# Designing a minibinder for an L-PSP/chorismate mutase-like protein

How does a small protein get a grip on the edge of a strand? Backbone groups there need hydrogen-bond partners, the greasy side chains nearby need cover, and any charge that gets buried needs compensation. That is the problem posed by our target, an endoribonuclease L-PSP/chorismate mutase-like protein from leotiomyceta. Every structure and binding effect we discuss is computed, and none is measured.

Here is the target, possibly one domain of the full protein: MPIKGGWDPNTGEFYKEINAQIDQAFANVDLALKTAGGKGWSQVYRVNSYHVPINNEALEAMVRNFRKWMPDHEPLWTCVGVTRLGEDDMRVEIEVVAHDPK

And here is our starting binder, 83 residues long: MKIRVKNGRLKMEPRDIVYDGEILSVEIEEDDELGVVFLRFEIEDDDGNREVVEIAAFKSNPKFAKLVEKLRKGEYNFEFYLN

Modelled complex:
């Protein structure tokens, strides 16, 4: 299942403001799920996320997006603060597990 | 995510970053509006280096809720896999 950061799909760059970066990470996950033949976030049952840093602003943005993208269910979500991710400007990575879509 | 708490020691490897040390303290915060419980561990590795490890999850996650319950009781001697 995909692990996605909040890069802009057109430029590959990261928004510096955390709400925008997290919003984009959710959109990137949705695109990856749909590209794989699924229906997107509605089939996601497990989420791990990784944050630089973990704080209230990041947690609020995550929960806001969970409620937006998955209004009818709540996934098993665990997140952890880490000191770095794969790119210097990356502040979030989201890993999901989804049911097999048909 | 694998989180191991055994013999007073926290071990986890999120995104290839290794956290492995004796638990010196645990802070637990709940946010009812977000439905989240936040854990902040202070750990000390075998070399004496101290780190802060921060984890959060939905309060409704039953395995996470059990982990939080044990930590509130001061129990640091158990094995746990979360998610």
């Amino acid at each position: 299942m995909p692990i996605k950061g909040g890069w802009d799909p057109n430029t590959g760059e990261f928004y510096k403001e955390i709400n925008a970066q997290i919003d984009q990470a959710f959109a990137n996950v949705d695109l990856a799920l749909k590209t794989a033949g699924g229906k997107g976030w509605s089939q996601v049952y497990r989420v791990n996320s990784y944050h630089v840093p973990i704080n209230n602003e990041a947690l609020e943005a995550m929960v806001r997006n969970f409620r937006k993208w998955m209004p009818d269910h709540e996934p098993l979500w665990t997140c952890v603060g880490v000191t770095r991710l794969g790119e210097d400007d990356m502040r979030v990575e989201i890993e999901v597990v989804a049911h097999d879509p048909k | 995510m694998k989180i191991r708490v055994k013999n007073g020691r926290l071990k986890m490897e999120p995104r290839d970053i290794v956290y492995d040390g004796e638990i010196l303290s645990v802070e637990i915060e709940e946010d009812d509006e977000l439905g989240v419980v936040f854990l902040r561990f202070e750990i000390e590795d075998d070399d004496g280096n101290r780190e802060v490890v921060e984890i959060a999850a939905f309060k409704s996650n039953p395995k996470f809720a059990k982990l939080v319950e044990k930590l509130r009781k001061g129990e640091y001697n158990f094995e746990f896999y979360l998610n």

At the outset, the binder's fifth strand pairs with the target's backbone at Trp77, Cys79 and Gly81. Binder loops reach the neighbouring sheet and a target helix bearing Leu59, Val63 and Arg67. Each step mutates the current lead, which to begin with is this starting binder.

## 1. Positions 15, 19 and 55

We change arginine 15 to isoleucine in a loop, tyrosine 19 to tryptophan in strand 3, and isoleucine 55 to valine in strand 5. Predicted binding is reduced. Position 15 gives up its salt bridge to target Glu93 and its contact with Ile3. Position 19 trades a hydrogen bond to the target's Gly81 backbone for contact with Val80 and Val82, and the new valine also meets Val80. Perhaps the added nonpolar contact cannot repay the lost polar bonds. We keep the starting design.

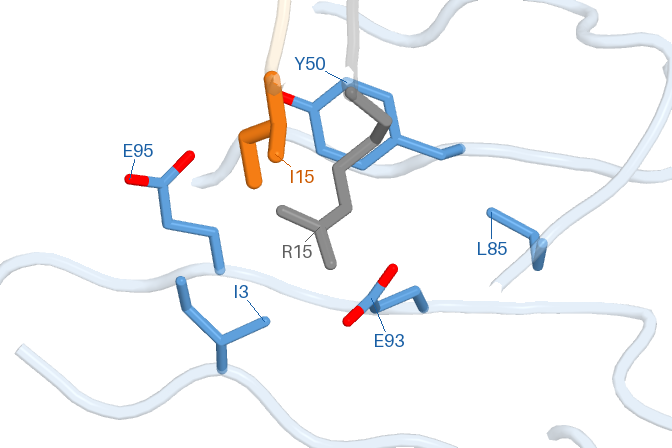
Arginine 15 to isoleucine near target Ile3, Tyr50 and Glu93, with the old side chain gray, the new one orange and target residues blue. The close-ups each come from a single predicted structure, whose polar contacts are dashed; some don't hold up in repeat predictions, and the text doesn't count them.

## 2. Position 58

Phenylalanine 58 to aspartate, in strand 5, is predicted to be strongly deleterious. The ring lies against target Phe66, Glu74 and Trp77, while its backbone pairs with Trp77. Aspartate only grazes Trp77 and loses that pairing. A small carboxylate is probably a poor fit among aromatic rings and beside another acid, so phenylalanine stays.

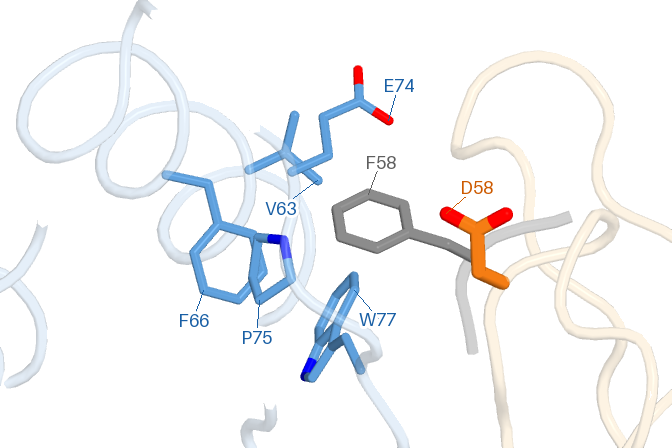
Phenylalanine 58 to aspartate, with target Phe66, Glu74 and Trp77.

## 3. Position 15

With arginine 15 to proline, predicted binding is much weaker. This loop position still touches target Tyr50, but no longer reaches Ile3 or Glu93. Isoleucine lost the same partners, which suggests that arginine's length and charge both matter. Proline may also constrain the loop. The lead keeps its arginine.

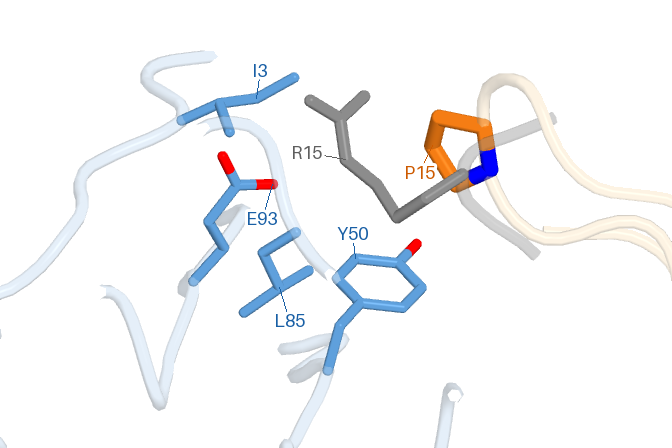
Arginine 15 to proline, with target Ile3, Tyr50 and Glu93.

## 4. Position 57

Now take alanine 57 to glycine, in strand 5. Predicted binding is improved. The alanine rests on target Thr78, which glycine hardly reaches. Next door, however, binder Phe58 gains target Val63 and Pro75, and binder Leu34 gains a backbone hydrogen bond to target Arg67. Removing the methyl group may let the strand settle more snugly. This design becomes the current lead.

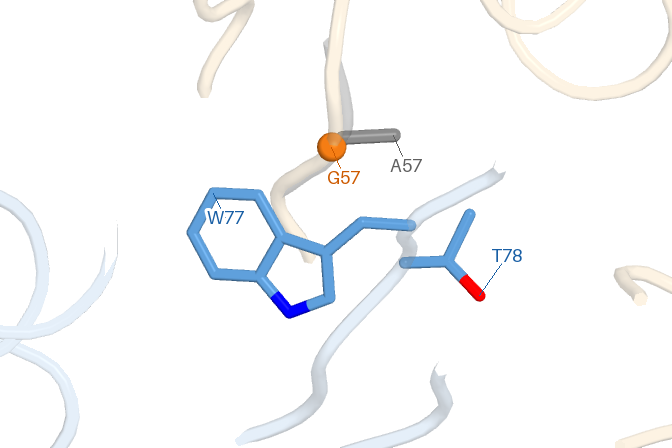
Alanine 57 to glycine, with target Trp77 and Thr78.

## 5. Positions 54, 62 and 82

Together, glutamate 54 to aspartate in strand 5, proline 62 to aspartate in helix 1, and leucine 82 to asparagine in strand 6 leave predicted binding far weaker. Position 54 retains its contact with target Ile54 and its backbone pairing with Gly81, and the other two were marginal to begin with. These local contacts explain little, though binder Phe58 does lose target Val63. We discard all three.

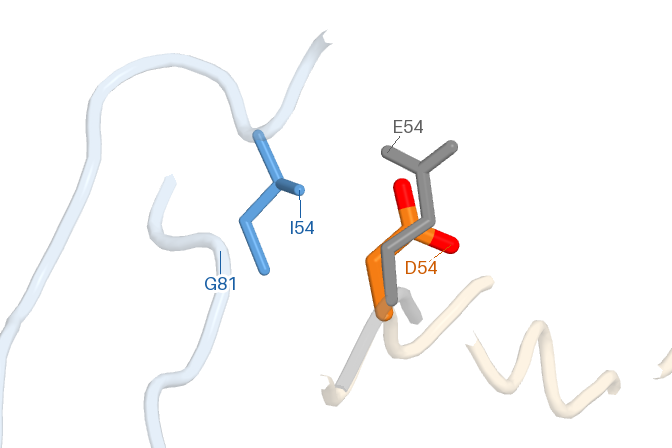
Glutamate 54 to aspartate, with target Ile54 and Gly81.

## 6. Positions 19 and 54

Tyrosine 19 to glutamate and glutamate 54 to leucine, both in strands, are predicted to be deleterious as a pair. Leucine preserves the contacts at 54. Glutamate at 19 loses the hydrogen bond to target Gly81, and binder Pro14 comes away from target Tyr50, Val80 and Val82. The tyrosine may help position that loop, but this step cannot separate the two mutations. Neither is kept.

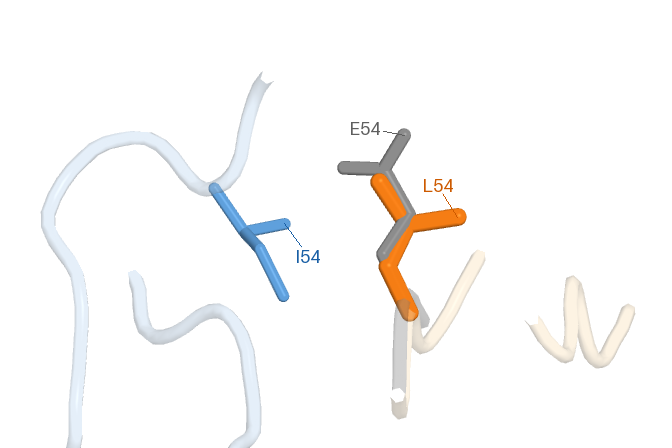
Glutamate 54 to leucine, with target Ile54.

## 7. Positions 12 and 62

When we combine methionine 12 to glutamine in strand 2 with proline 62 to asparagine in helix 1, predicted binding is sharply reduced. Glutamine actually makes fuller contact with target Val80, while asparagine loses proline's faint touch on Leu76. Elsewhere, binder Tyr19 and Asn83 lose hydrogen bonds to the target's backbone. The cost may be indirect, and the lead stands.

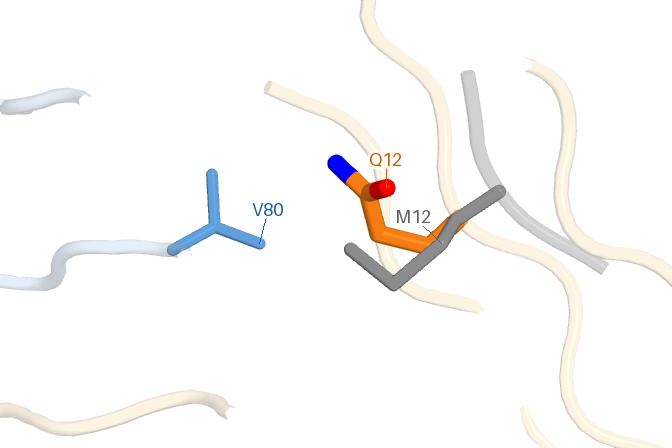
Methionine 12 to glutamine, with target Val80.

## 8. Position 55

For isoleucine 55 to phenylalanine, in strand 5, predicted binding is much weaker. The ring turns a light touch on target Val80 into firm contact, but binder Pro14 loses target Val82 and binder Phe58 loses target Val63. Extra bulk here plausibly nudges other residues out of place. We stay with isoleucine.

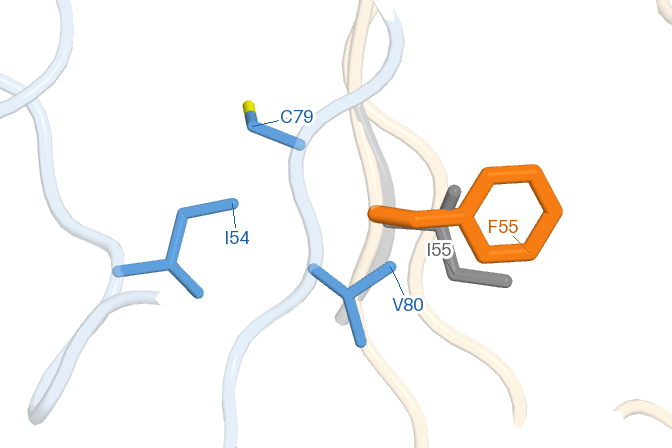
Isoleucine 55 to phenylalanine, with target Ile54, Cys79 and Val80.

## 9. Positions 17 and 38

Next come isoleucine 17 to glutamate in a loop and phenylalanine 38 to methionine in strand 4. Predicted binding is essentially unchanged. Glutamate keeps contact with target Val82 and adds hydrogen bonds to Thr83 and the Arg84 backbone. Methionine meets target Leu59 in place of Ile54, while binder Asn83 loses hydrogen bonds. Gains and losses may cancel, and we retain the current lead.

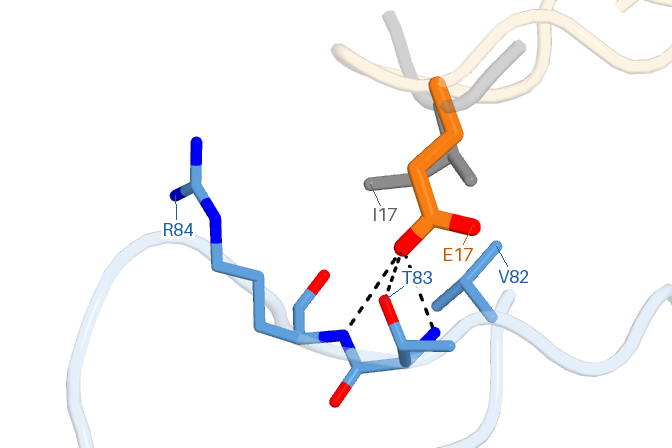
Isoleucine 17 to glutamate, with target Val82, Thr83 and Arg84.

## 10. Positions 58 and 83

Phenylalanine 58 to isoleucine, with asparagine 83 to glutamine at the chain's end, is predicted to be highly deleterious. Isoleucine touches only target Trp77 and forfeits the backbone pairing. Glutamine exchanges asparagine's hydrogen bonds to target Val47, Asn48, Leu76 and Thr78 for a backbone bond to Arg46. Either loss could account for the result, and both mutations are dropped.

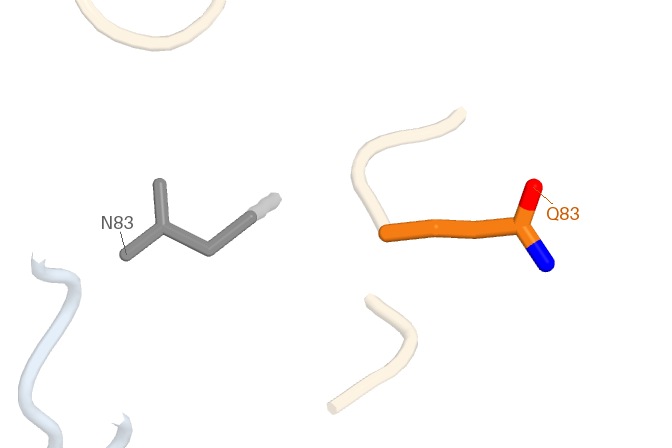
Asparagine 83 to glutamine, with the old binder overlaid on the new pose and no target residue near enough to draw.

## 11. Positions 19, 34 and 82

Here we make tyrosine 19 to isoleucine, leucine 34 to isoleucine in a loop, and leucine 82 to valine. Predicted binding is greatly reduced. Position 19 leaves the interface, and position 34 loses its backbone bond to target Arg67. Valine does meet target Thr78, but binder Asp31 now approaches target Glu60, a likely repulsion. We cannot single out a cause, and keep none of them.

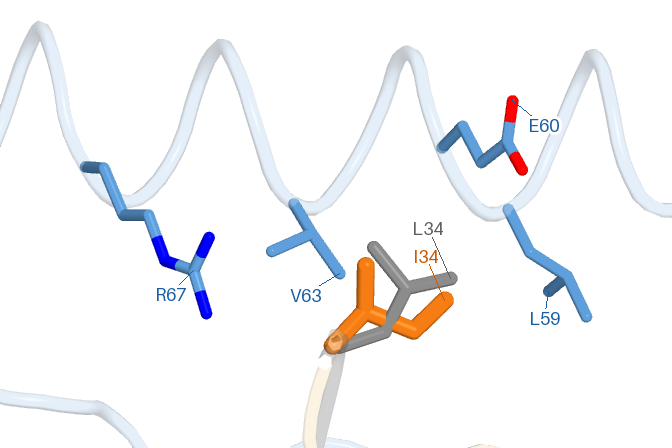
Leucine 34 to isoleucine, with target Leu59, Glu60, Val63 and Arg67.

## 12. Positions 34 and 54

Predicted binding is weaker with leucine 34 to tyrosine plus glutamate 54 to valine. Valine maintains the strand pairing, and tyrosine still covers target Glu60 and Val63. Yet binder residues 33 and 34 both lose their backbone bonds to target Arg67, hinting that the loop sits less well against the helix. The current lead remains.

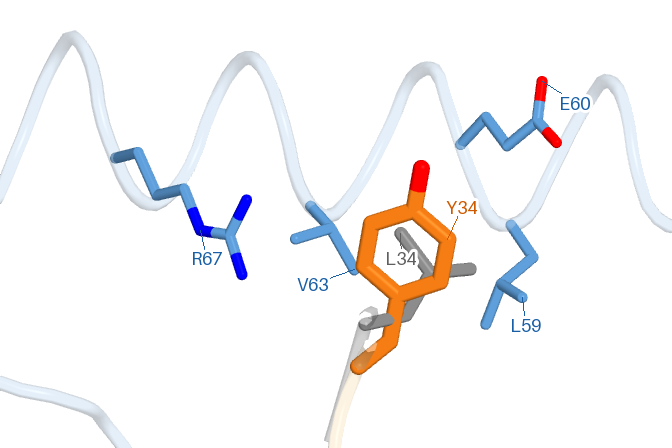
Leucine 34 to tyrosine, with target Glu60, Val63 and Arg67.

## 13. Positions 15, 58 and 64

Consider arginine 15 to glutamine, phenylalanine 58 to methionine and, in helix 1, phenylalanine 64 to tryptophan. The combination is predicted to be strongly deleterious. Glutamine reduces the salt bridge with target Glu93 to a hydrogen bond and loses Ile3. Methionine misses target Val63 and Pro75, while position 64 touches Thr78 as before. Lost charge and lost ring surface may both contribute, and we set this design aside.

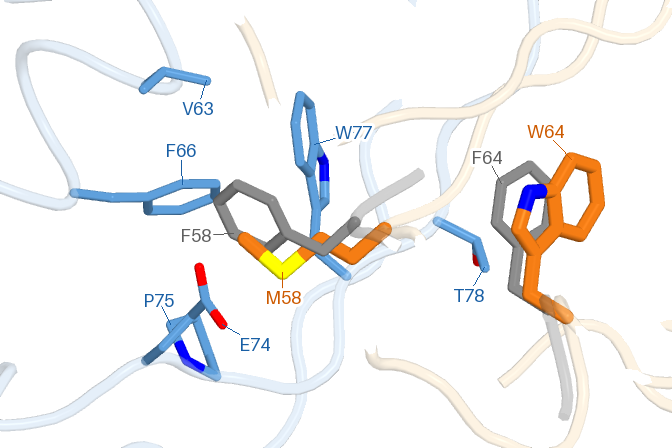
Phenylalanine 58 to methionine and phenylalanine 64 to tryptophan, with target Val63, Phe66, Trp77 and Thr78.

## 14. Positions 34 and 58

With leucine 34 to glutamine and phenylalanine 58 to tryptophan, predicted binding is far weaker. Tryptophan keeps most of the old ring's partners, adds target Leu76 and hydrogen-bonds to the Pro75 backbone. Glutamine retains only target Val63, and the loop again lets go of Arg67. The trouble could be the polar residue at 34, the bigger ring, or both. Neither goes forward.

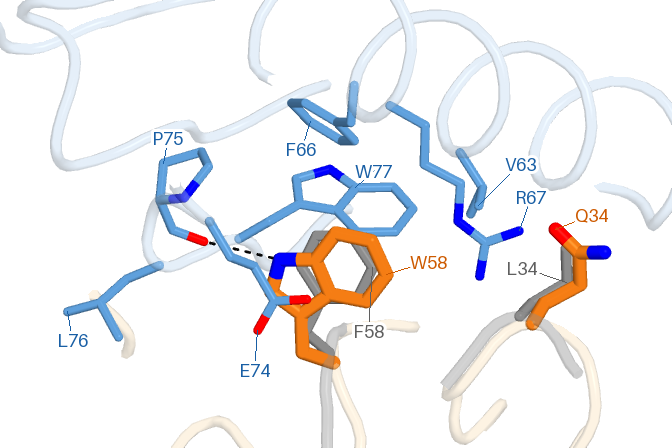
Phenylalanine 58 to tryptophan and leucine 34 to glutamine, with target Val63, Phe66, Arg67 and Trp77.

## 15. Positions 35 and 38

Glycine 35 to arginine and phenylalanine 38 to tryptophan, both in strand 4, are predicted to be beneficial together. Where glycine just brushed target Arg67, arginine forms a salt bridge with Glu74. Tryptophan extends the ring's coverage from target Ile54 to Asn55, Asn56 and Leu59. These gains apparently outweigh the loss of binder Leu34's bond to target Arg67. Both mutations enter the current lead.

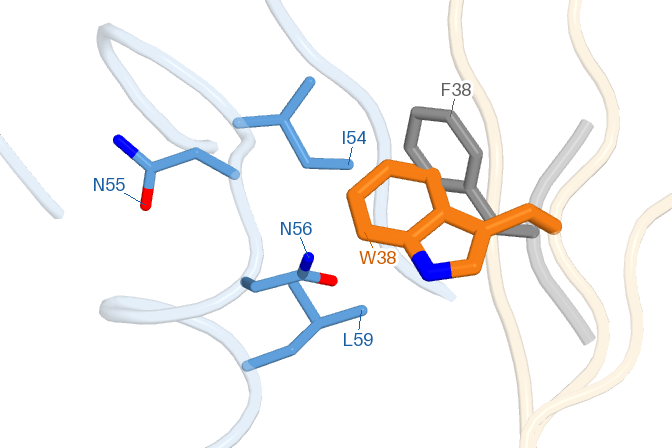
Phenylalanine 38 to tryptophan, with target Ile54, Asn55, Asn56 and Leu59.

## 16. Positions 58, 62 and 63

We change phenylalanine 58 to tyrosine and, in helix 1, proline 62 to tyrosine and lysine 63 to glutamate. Predicted binding is stronger. Binder Tyr58 preserves all of phenylalanine's contacts, and Tyr62 lies on target Leu76, which proline only skimmed. Lysine had no steady partner, whereas glutamate forms a salt bridge with target Arg46. Added cover and complementary charge both seem helpful, though no mutation is isolated. We keep all three.

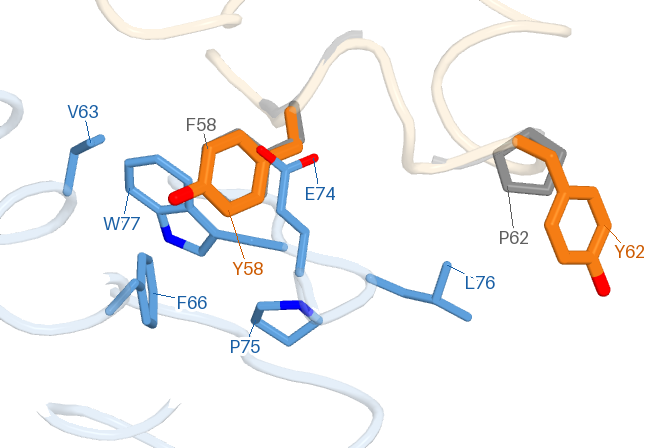
Phenylalanine 58 to tyrosine and proline 62 to tyrosine, with target Phe66, Leu76 and Trp77.

## What this target wants

Our best design carries Arg35, Trp38, Gly57, Tyr58, Tyr62 and Glu63. Its modelled interface is confident, and its predicted binding is far stronger than at the start.

Its sequence is: MKIRVKNGRLKMEPRDIVYDGEILSVEIEEDDELRVVWLRFEIEDDDGNREVVEIAGYKSNYEFAKLVEKLRKGEYNFEFYLN

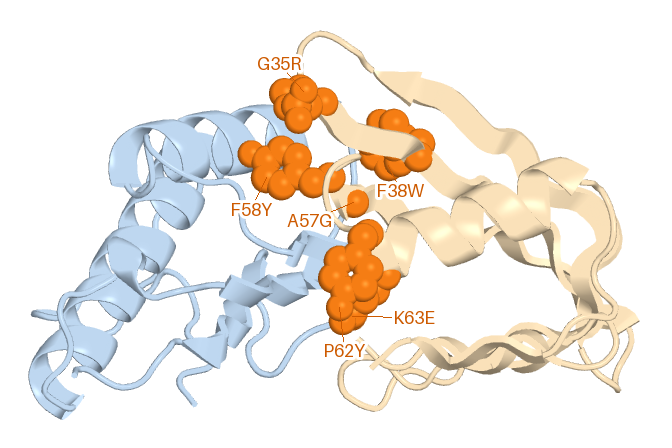
The final complex, with the target pale blue, the binder pale orange and side chains that differ from the start as orange spheres.

The predictions favor a binder strand whose positions 54, 56 and 58 pair with target Gly81, Cys79 and Trp77. Within it, they favor glycine at 57 and phenylalanine or tyrosine at 58, facing target Phe66 and Trp77.

Around that strand, they favor complementary charges: binder Arg15 with target Glu93, binder Arg35 with target Glu74, and binder Glu63 with target Arg46. Large rings at 38 and 62 cover target Leu59 and Leu76, respectively. Binder Tyr19 bonds to the target's backbone, and binder Leu34 rests against its helix. Apart from Arg15, the evidence for these surrounding positions comes from combined mutations.

The clearest things to avoid are an acid at 58, proline at 15 and a bulky ring at 55. And remember the lesson of position 55: a closer contact at one residue can still leave predicted binding weaker overall.